# A nanobody against an Aquimarina BppU domain protein

The target is a BppU N-terminal domain-containing protein from Aquimarina, and the sequence used here may represent one domain of it. The binding site lies mostly on beta strands, where hydrophobic side chains sit among asparagines, lysines and acidic residues.

Target sequence: MKTFKMSANSEVKLNVKISTEALVGTNVKLDSKILKKSSTYNFSTNLGNSTDIVNKKLNVVTNCFVTDENIDPILENAVFKITLKDDENEQSYEGKKLKIDDEFFIVFTVVELVKN

Starting nanobody (VHH) sequence: QVQLQESGGGLVQPGGSLRLSCAASGFTLTPYISGWVRQAPGEGREWVSAIDIGSGIIFYADSVKGRFTIARDNVKNTLYLLMDSLKSDDTAVYYCARIFLDYDDPDKYQYYWGQGTQVTVSS

Computed backbone of the complex, before any changes:
């Protein structure tokens, strides 16, 4: 399980950066709650104060849709990076790619938010 | 058991319209992706359109943009594909497809598709 160690009483921010020729749709979820939906390739959102989100699991899941092209090189070349930042800490994570079929793959990252 | 039943296909002339329907039953999870996949004779399957159920983001294949519209009825658990300005190249079996994803373990996805409904566009 990937983790992000948060400083006390700090706002925690997420940035998602995607480099791909695929059409993308991203869902940002803390435990069971969707916090952000985006169809852009670079976006940021506030996850909340560390005191409110400790021990929650961050899921960032991106749908990647490829039509009328060979998916394999697009999937191989896709780069997904999420960055978590608070007052004292910053860490980046890559996404795991999962090919679903010849036109669709997902990239996902799961990070547990823990206190430092 | 998830069951998907397509309907609404048929024979139409070029420029015609059809509305496909997909009834879903027997599942206990909310699908992650719902959409339409088609397969023409002698070819592989291709996604025509999909909707991300959580975000509402909609994808269309370039070949159908502006002509096809995907829609869903959450109350009836029914997915639609409105097909306008049909061309002979649209001739295919159209399948309703659903993907279920466990956000805690996405590697355990489940992919379902139905029996299909034939669409034939012929002059």
């Amino acid at each position: 399980m990937k983790t992000f160690k948060m400083s006390a009483n700090s706002e925690v921010k997420l940035n998602v950066k995607i480099s791909t020729e695929a059409l993308v749709g991203t869902n940002v979820k803390l435990d069971s709650k969707i916090l952000k939906k985006s169809s852009t390739y670079n976006f940021s959102t506030n996850l909340g104060n560390s005191t409110d989100i400790v021990n929650k699991k961050l899921n960032v899941v991106t749908n990647c849709f490829v039509t009328d092209e060979n998916i394999d090189p697009i999937l191989e070349n896709a780069v997904f990076k999420i960055t978590l930042k608070d007052d004292e800490n910053e860490q980046s994570y890559e996404g795991k790619k999962l090919k679903i079929d010849d036109e669709f793959f997902i990239v996902f990252t799961v990070v547990e938010l823990v206190k430092n | 058991q998830v069951q998907l039943q397509e309907s609404g296909g048929g024979l139409v002339q070029p420029g015609g319209s059809l509305r496909l329907s997909c009834a879903a039953s027997g599942f206990t999870l909310t699908p992650y992706i719902s959409g339409w996949v088609r397969q023409a004779p002698g070819e592989g399957r291709e996604w025509v359109s999909a909707i991300d159920i959580g975000s509402g983001i909609i994808f269309y294949a370039d070949s159908v943009k502006g002509r096809f519209t995907i829609a869903r009825d959450n109350v009836k658990n029914t997915l639609y594909l409105l097909m306008d300005s049909l061309k002979s190249d649209d001739t295919a079996v159209y399948y309703c497809a659903r993907i279920f994803l466990d956000y805690d373990d996405p590697d355990k996805y489940q992919y379902y598709w139905g029996q299909g409904t034939q669409v034939t566009v012929s002059s």

All structures and binding outcomes here come from computational prediction, and none is measured experimentally. Residues are numbered sequentially along each chain, without an antibody numbering scheme. Substitutions are always in the binder, and each variant is compared with the parent sequence, the best design up to that point.

## The binder's loops across the target's strands

Problem: In CDR2, I57 rests against target G25 and S39, while D107 in CDR3 forms a salt bridge with target K96. How does I57L/D107S fare?

Solution: Predicted affinity increases, and the variant becomes the parent sequence. L57 meets target L23, V24 and S39, while S107 gives up the salt bridge and only grazes target L98. Leucine's reach toward hydrophobic residues may explain the gain, but neither substitution is tested alone.

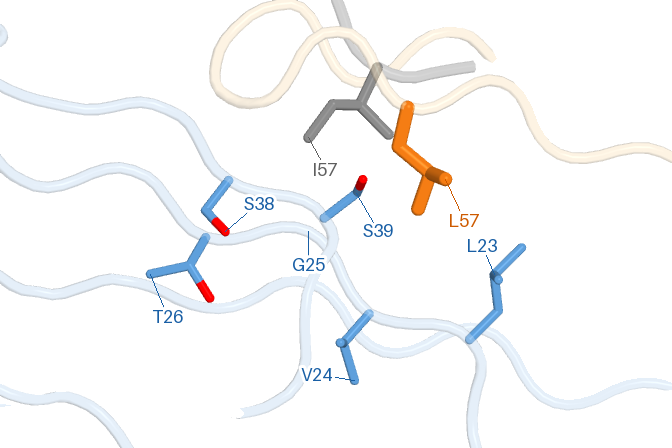
I57L near target L23, V24, G25 and S39, with the old side chain gray, the new one orange and target residues blue. Throughout, dashed lines are the polar contacts of just the one model drawn; the text follows the consensus of the predictions, so the two can differ.

Problem: I33 in CDR1 touches target F65 and F104, and Y109 in CDR3 lies against target L98 and I100. What does I33L/Y109M do?

Solution: It ranks worse. L33 keeps target F104 but loses F65, while M109 retains both of tyrosine's partners. Both replacements are hydrophobic, so the cost probably comes from shape.

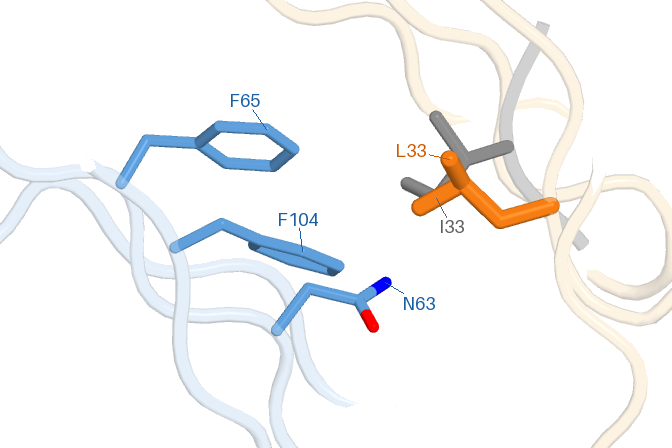
I33L beside target N63, F65 and F104.

Problem: Y32 in CDR1 hydrogen-bonds to target N63. Y103 in CDR3 hydrogen-bonds to target N27 and contacts K29, N59 and V61. What follows from Y32A/Y103E?

Solution: The pair is predicted to be neutral, and the parent sequence stays. A32 has no stable contact, and the glutamate makes a backbone hydrogen bond with target N59. New contacts elsewhere may compensate: binder I33, L101 and P106 reach target N63, I106 and V61, respectively.

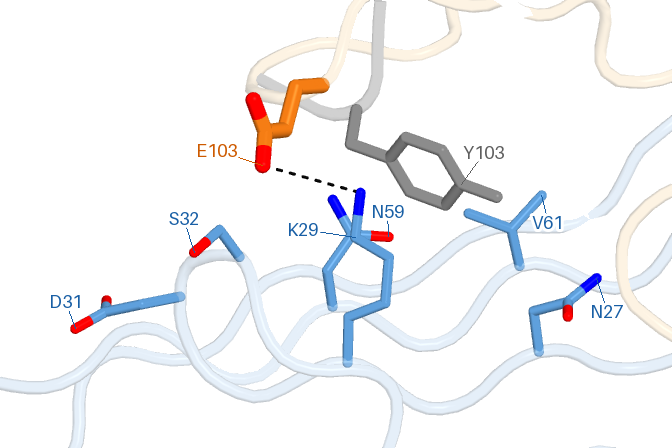
Y103E with target N27, K29, N59 and V61.

## Around target N63 and F65, with the CDR3 flank

Problem: In CDR2, I53 only brushes target K37, while F59 sits against target L23, F65 and T67. How does I53E/F59Y compare?

Solution: This variant is superior by the score and is carried forward. Y59 keeps target F65 and T67, and E53 has no lasting contact. Binder Y111 gains packing against target D101, but the contacts offer no clear explanation.

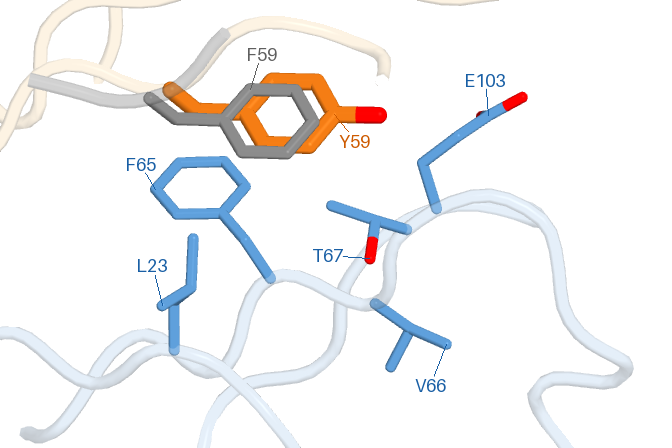
F59Y among target L23, F65 and T67.

Problem: Y32 now contacts target V61, N63 and I106, and D104 in CDR3 pairs with the charge of target K57. What is the effect of Y32L/D104S?

Solution: The variant is expected to be a weaker binder. L32 touches only target N63, and S104 finds no steady partner. Since an earlier variant tolerates alanine at position 32, the lost salt bridge is the likelier cause.

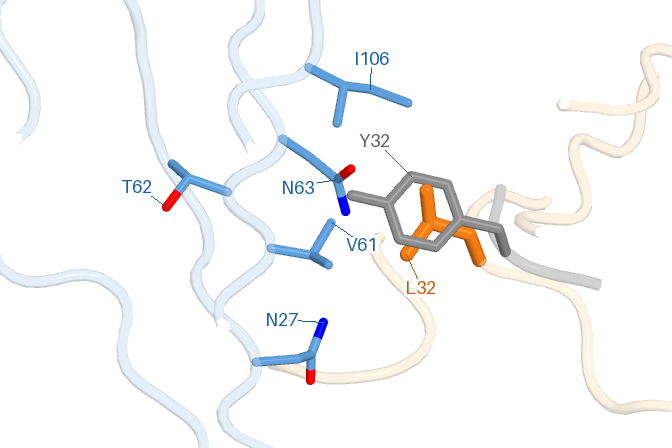
Y32L facing target V61, N63 and I106.

Problem: L57 lies against target L23, V24 and F65, and Y59 against target F65 and T67. Where does L57F/Y59M rank?

Solution: It is inferior by the score. F57 contacts target L23 and S39, while M59 holds target F65 but loses T67. A ring may fit better at position 59 than at 57, although the two effects cannot be separated.

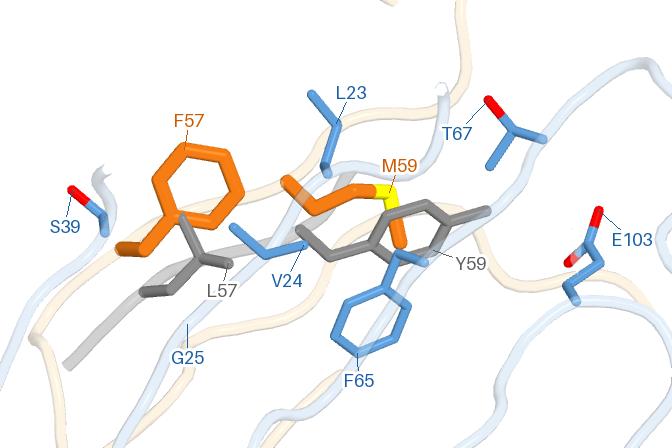
L57F/Y59M near target L23, S39, F65 and T67.

Problem: Y59 covers target F65 and T67, whereas S107 just skims target L98. What happens with Y59G/S107A?

Solution: Predicted affinity decreases sharply, and the binder cannot be placed reliably on the target. Removing the whole side chain at position 59 probably matters more than trimming a marginal serine.

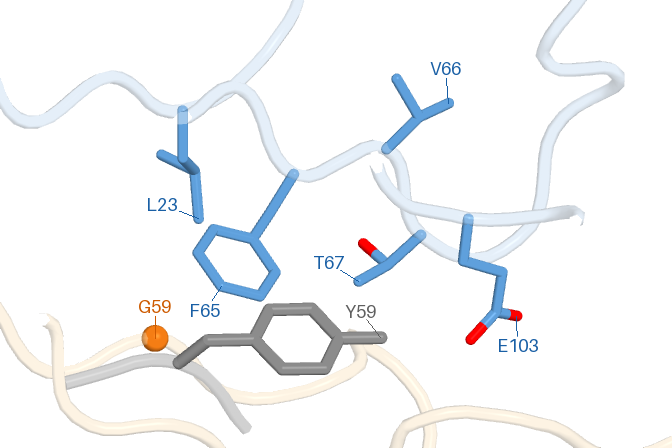
Y59G with target F65 and T67.

## CDR3 near target L98 and F108, with CDR1 and CDR2

Problem: In CDR3, P106 rests on target F108, and Y111 both touches and hydrogen-bonds to target D101. How does P106D/Y111D fare?

Solution: It is predicted to be strongly deleterious, and no dependable binding geometry emerges. Plausibly, one aspartate puts charge against a hydrophobic ring while the other is repelled by target D101. Losing proline may also loosen the loop.

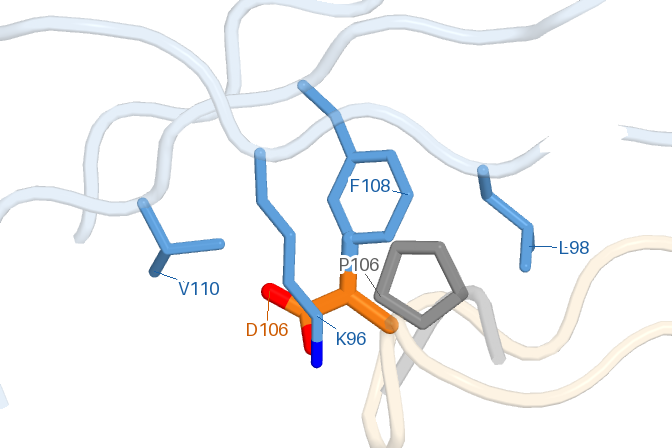
P106D near target L98, F108 and V110.

Problem: L57 contacts target L23, V24 and F65, and Y109 spans target L98 and I100. What does L57S/Y109I do?

Solution: The variant ranks far worse, and its modelled position is too uncertain to assign contacts. Smaller side chains probably leave two separate hydrophobic patches poorly covered.

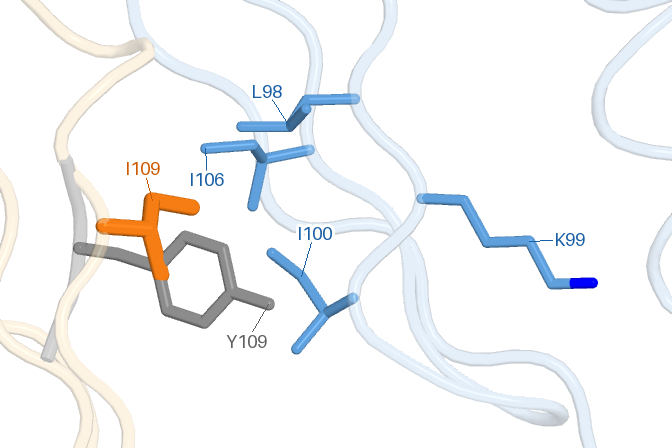
Y109I beside target L98 and I100.

Problem: Y32 touches target V61, N63 and I106, and Y103 touches target K29, N59 and V61. What is expected of Y32W/Y103Q?

Solution: Predicted affinity decreases. W32 keeps target V61 and N63 but loses I106, and Q103 makes only glancing contacts. Because Y32A/Y103E is neutral, losing the tyrosines is not a sufficient explanation, and these particular replacements may simply fit less well.

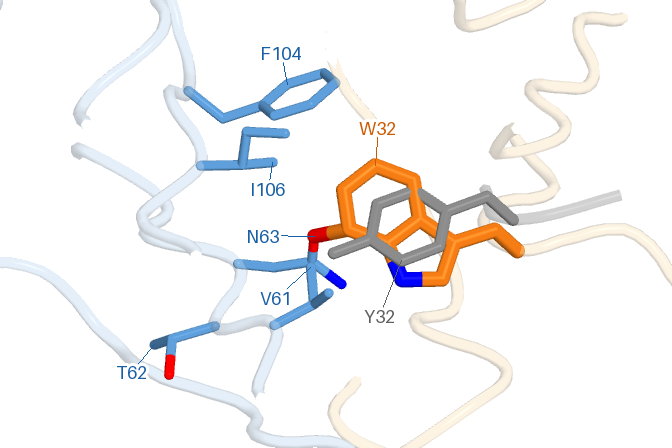
Y32W facing target V61, N63 and I106.

Problem: In CDR2, S55 sits against target G25, and Y59 against target F65 and T67. How does S55G/Y59F compare?

Solution: It is expected to be a stronger binder and becomes the parent sequence. The restored F59 contacts target L23 as well as F65 and T67. G55 hardly touches target K37, but binder D52 gains a salt bridge to that lysine, and E53 takes over a backbone hydrogen bond to it from G54. Glycine may let the loop settle around the lysine, though either substitution could contribute.

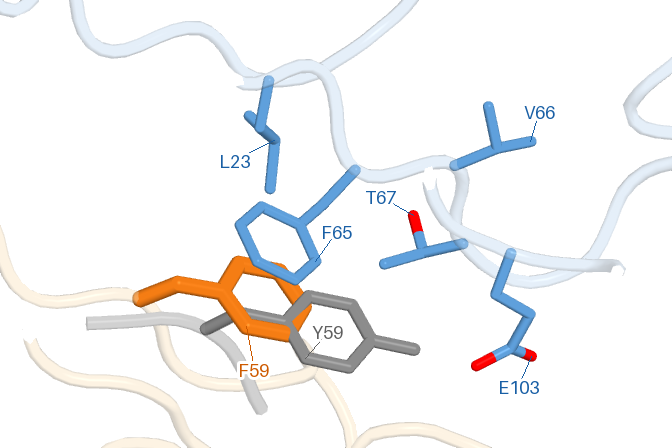
Y59F among target L23, F65 and T67.

Problem: P106 meets target F108, and Y109 meets target L98 and I100. What follows from P106V/Y109L?

Solution: The result is far inferior by the score. Both new residues keep the same partners, and binder E53 loses its backbone hydrogen bond to target K37. These contacts hardly explain so large a drop, which may reflect a need for proline's rigidity or tyrosine's broad ring.

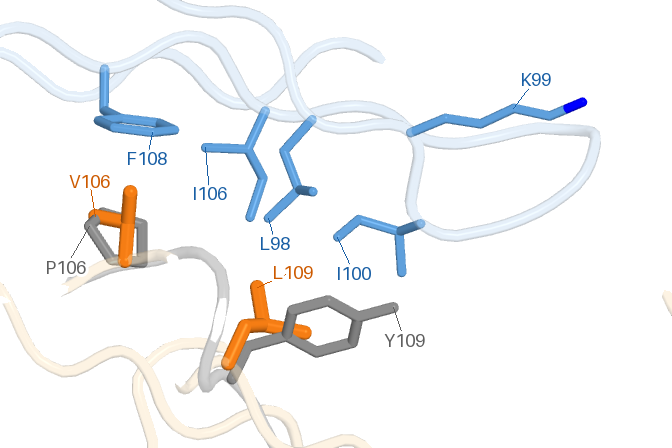
P106V/Y109L with target L98, I100 and F108.

## The binder's aromatic residues and their neighbours

Problem: F59 contacts target L23, F65 and T67, and Y103 lies over target K29, N59 and V61. Where does F59Y/Y103S rank?

Solution: It ranks far worse. Y59 loses target T67, and S103 keeps only a backbone hydrogen bond with target N59. Tyrosine at 59 and glutamate at 103 are each tolerated in earlier variants, so the penalty may depend on serine itself or on how tyrosine fits the altered CDR2.

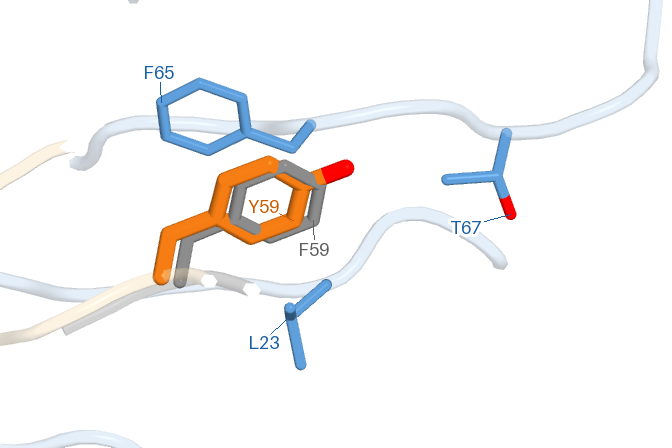
F59Y beside target L23, F65 and T67.

Problem: Y32 touches target V61 and hydrogen-bonds to N63, while L57 now lies along target G25, T26 and K37. What is the effect of Y32R/L57G?

Solution: A large decrease in predicted affinity follows. R32 contacts target N63 and hydrogen-bonds to the backbone of G25 and V61, but G57 has no stable contact. Binder D52 shifts to target N63, losing its bonds to N27 and K37. The new hydrogen bonds apparently fail to offset the disruption of CDR2.

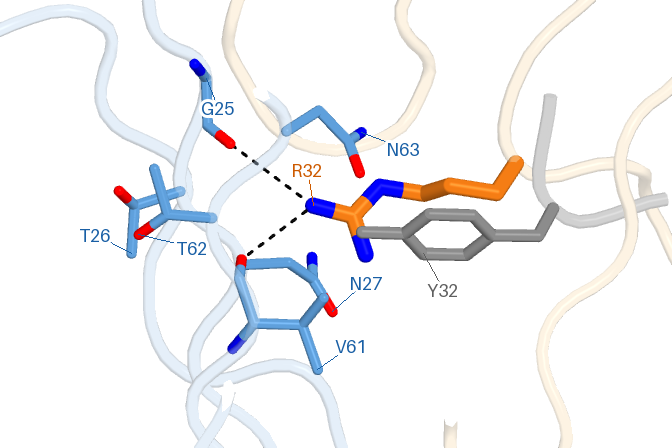
Y32R near target G25, V61 and N63.

Problem: F59 sits among target L23, F65 and T67, and D104 forms its salt bridge with target K57. How does F59W/D104I fare?

Solution: This variant is expected to be a much weaker binder. W59 keeps the same partners, while I104 touches target K57 without pairing with its charge. Binder L57 also loses target T26 and K37. The missing salt bridge is a likely cause, as with D104S, and tryptophan's bulk may add to the cost.

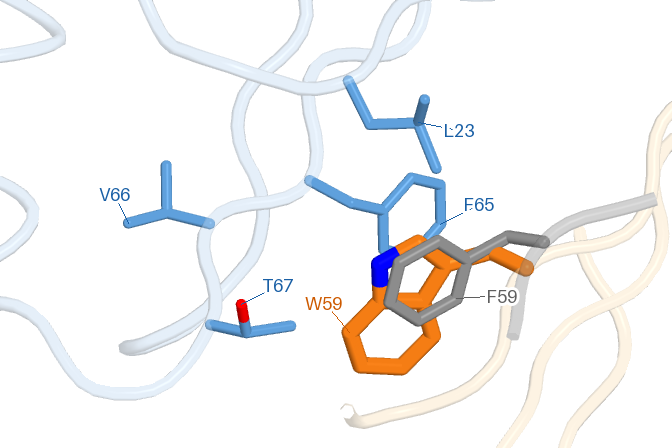
F59W among target L23, F65 and T67.

Problem: Y103 contacts target K29, N59 and V61, while Y111 lies against target I100 and D101 and hydrogen-bonds to the latter. What does Y103S/Y111G do?

Solution: The pair is predicted to be deleterious. S103 makes just a backbone hydrogen bond with target N59, and G111 has no steady partner, so lost packing probably contributes. The drop is milder than for F59Y/Y103S, suggesting that in this background Y111G costs less than F59Y.

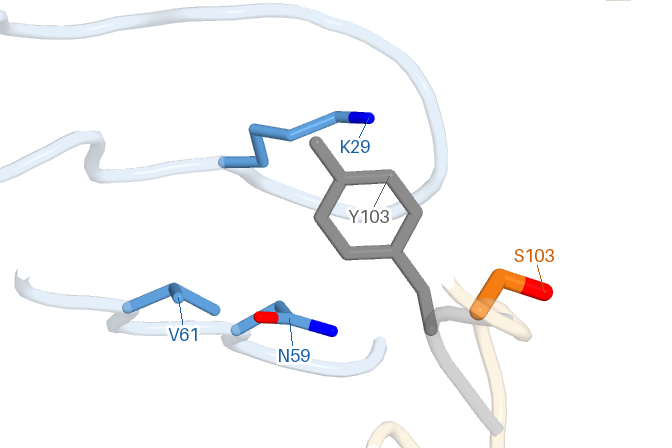
Y103S beside target K29, N59 and V61.

## The whole interface

The best design is the S55G/Y59F variant, which differs from the start by I53E/S55G/I57L/D107S, with position 59 back at phenylalanine. It ranks far better than the start, and its interface is predicted with confidence.

Final sequence: QVQLQESGGGLVQPGGSLRLSCAASGFTLTPYISGWVRQAPGEGREWVSAIDEGGGLIFYADSVKGRFTIARDNVKNTLYLLMDSLKSDDTAVYYCARIFLDYDDPSKYQYYWGQGTQVTVSS

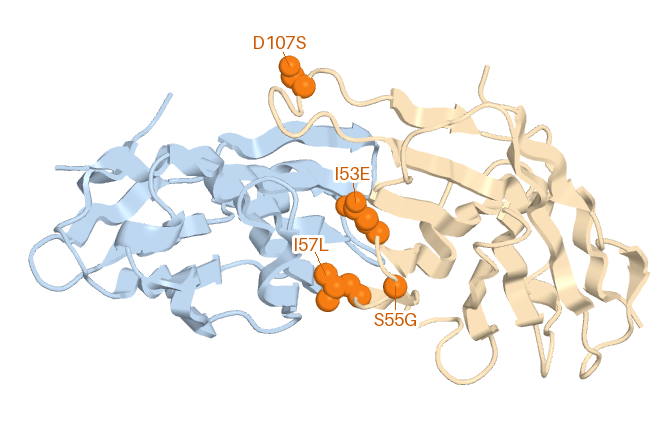
The final complex, with the target pale blue, the binder pale orange and side chains that differ from the start as orange spheres.

Because substitutions come in pairs, preferences at single positions are inferences. In CDR2, the predictions favor leucine at 57 and phenylalanine at 59, the latter against target L23, F65 and T67, with tyrosine acceptable in some backgrounds. They also favor a loop carrying E53 and G55, in which D52 pairs with target K37. Binder W47, A50 and I99, never varied, join I33 in covering target F65 and F104.

In CDR3, the predictions favor aspartate at 104 opposite target K57, proline at 106 on target F108, and tyrosines at 109 and 111 along target L98, I100 and D101. The salt bridge from position 107 appears dispensable. Tyrosine is the safer choice at binder positions 32 and 103, although Y32A/Y103E is tolerated.

The changes to avoid, by these predictions, are shrinking binder positions 57 or 59, removing the charge at 104, and placing acids at 106 and 111. Even hydrophobic exchanges at 33, 106 and 109 occur only in variants that rank worse, so this target appears to want a matching shape as well as a nonpolar surface.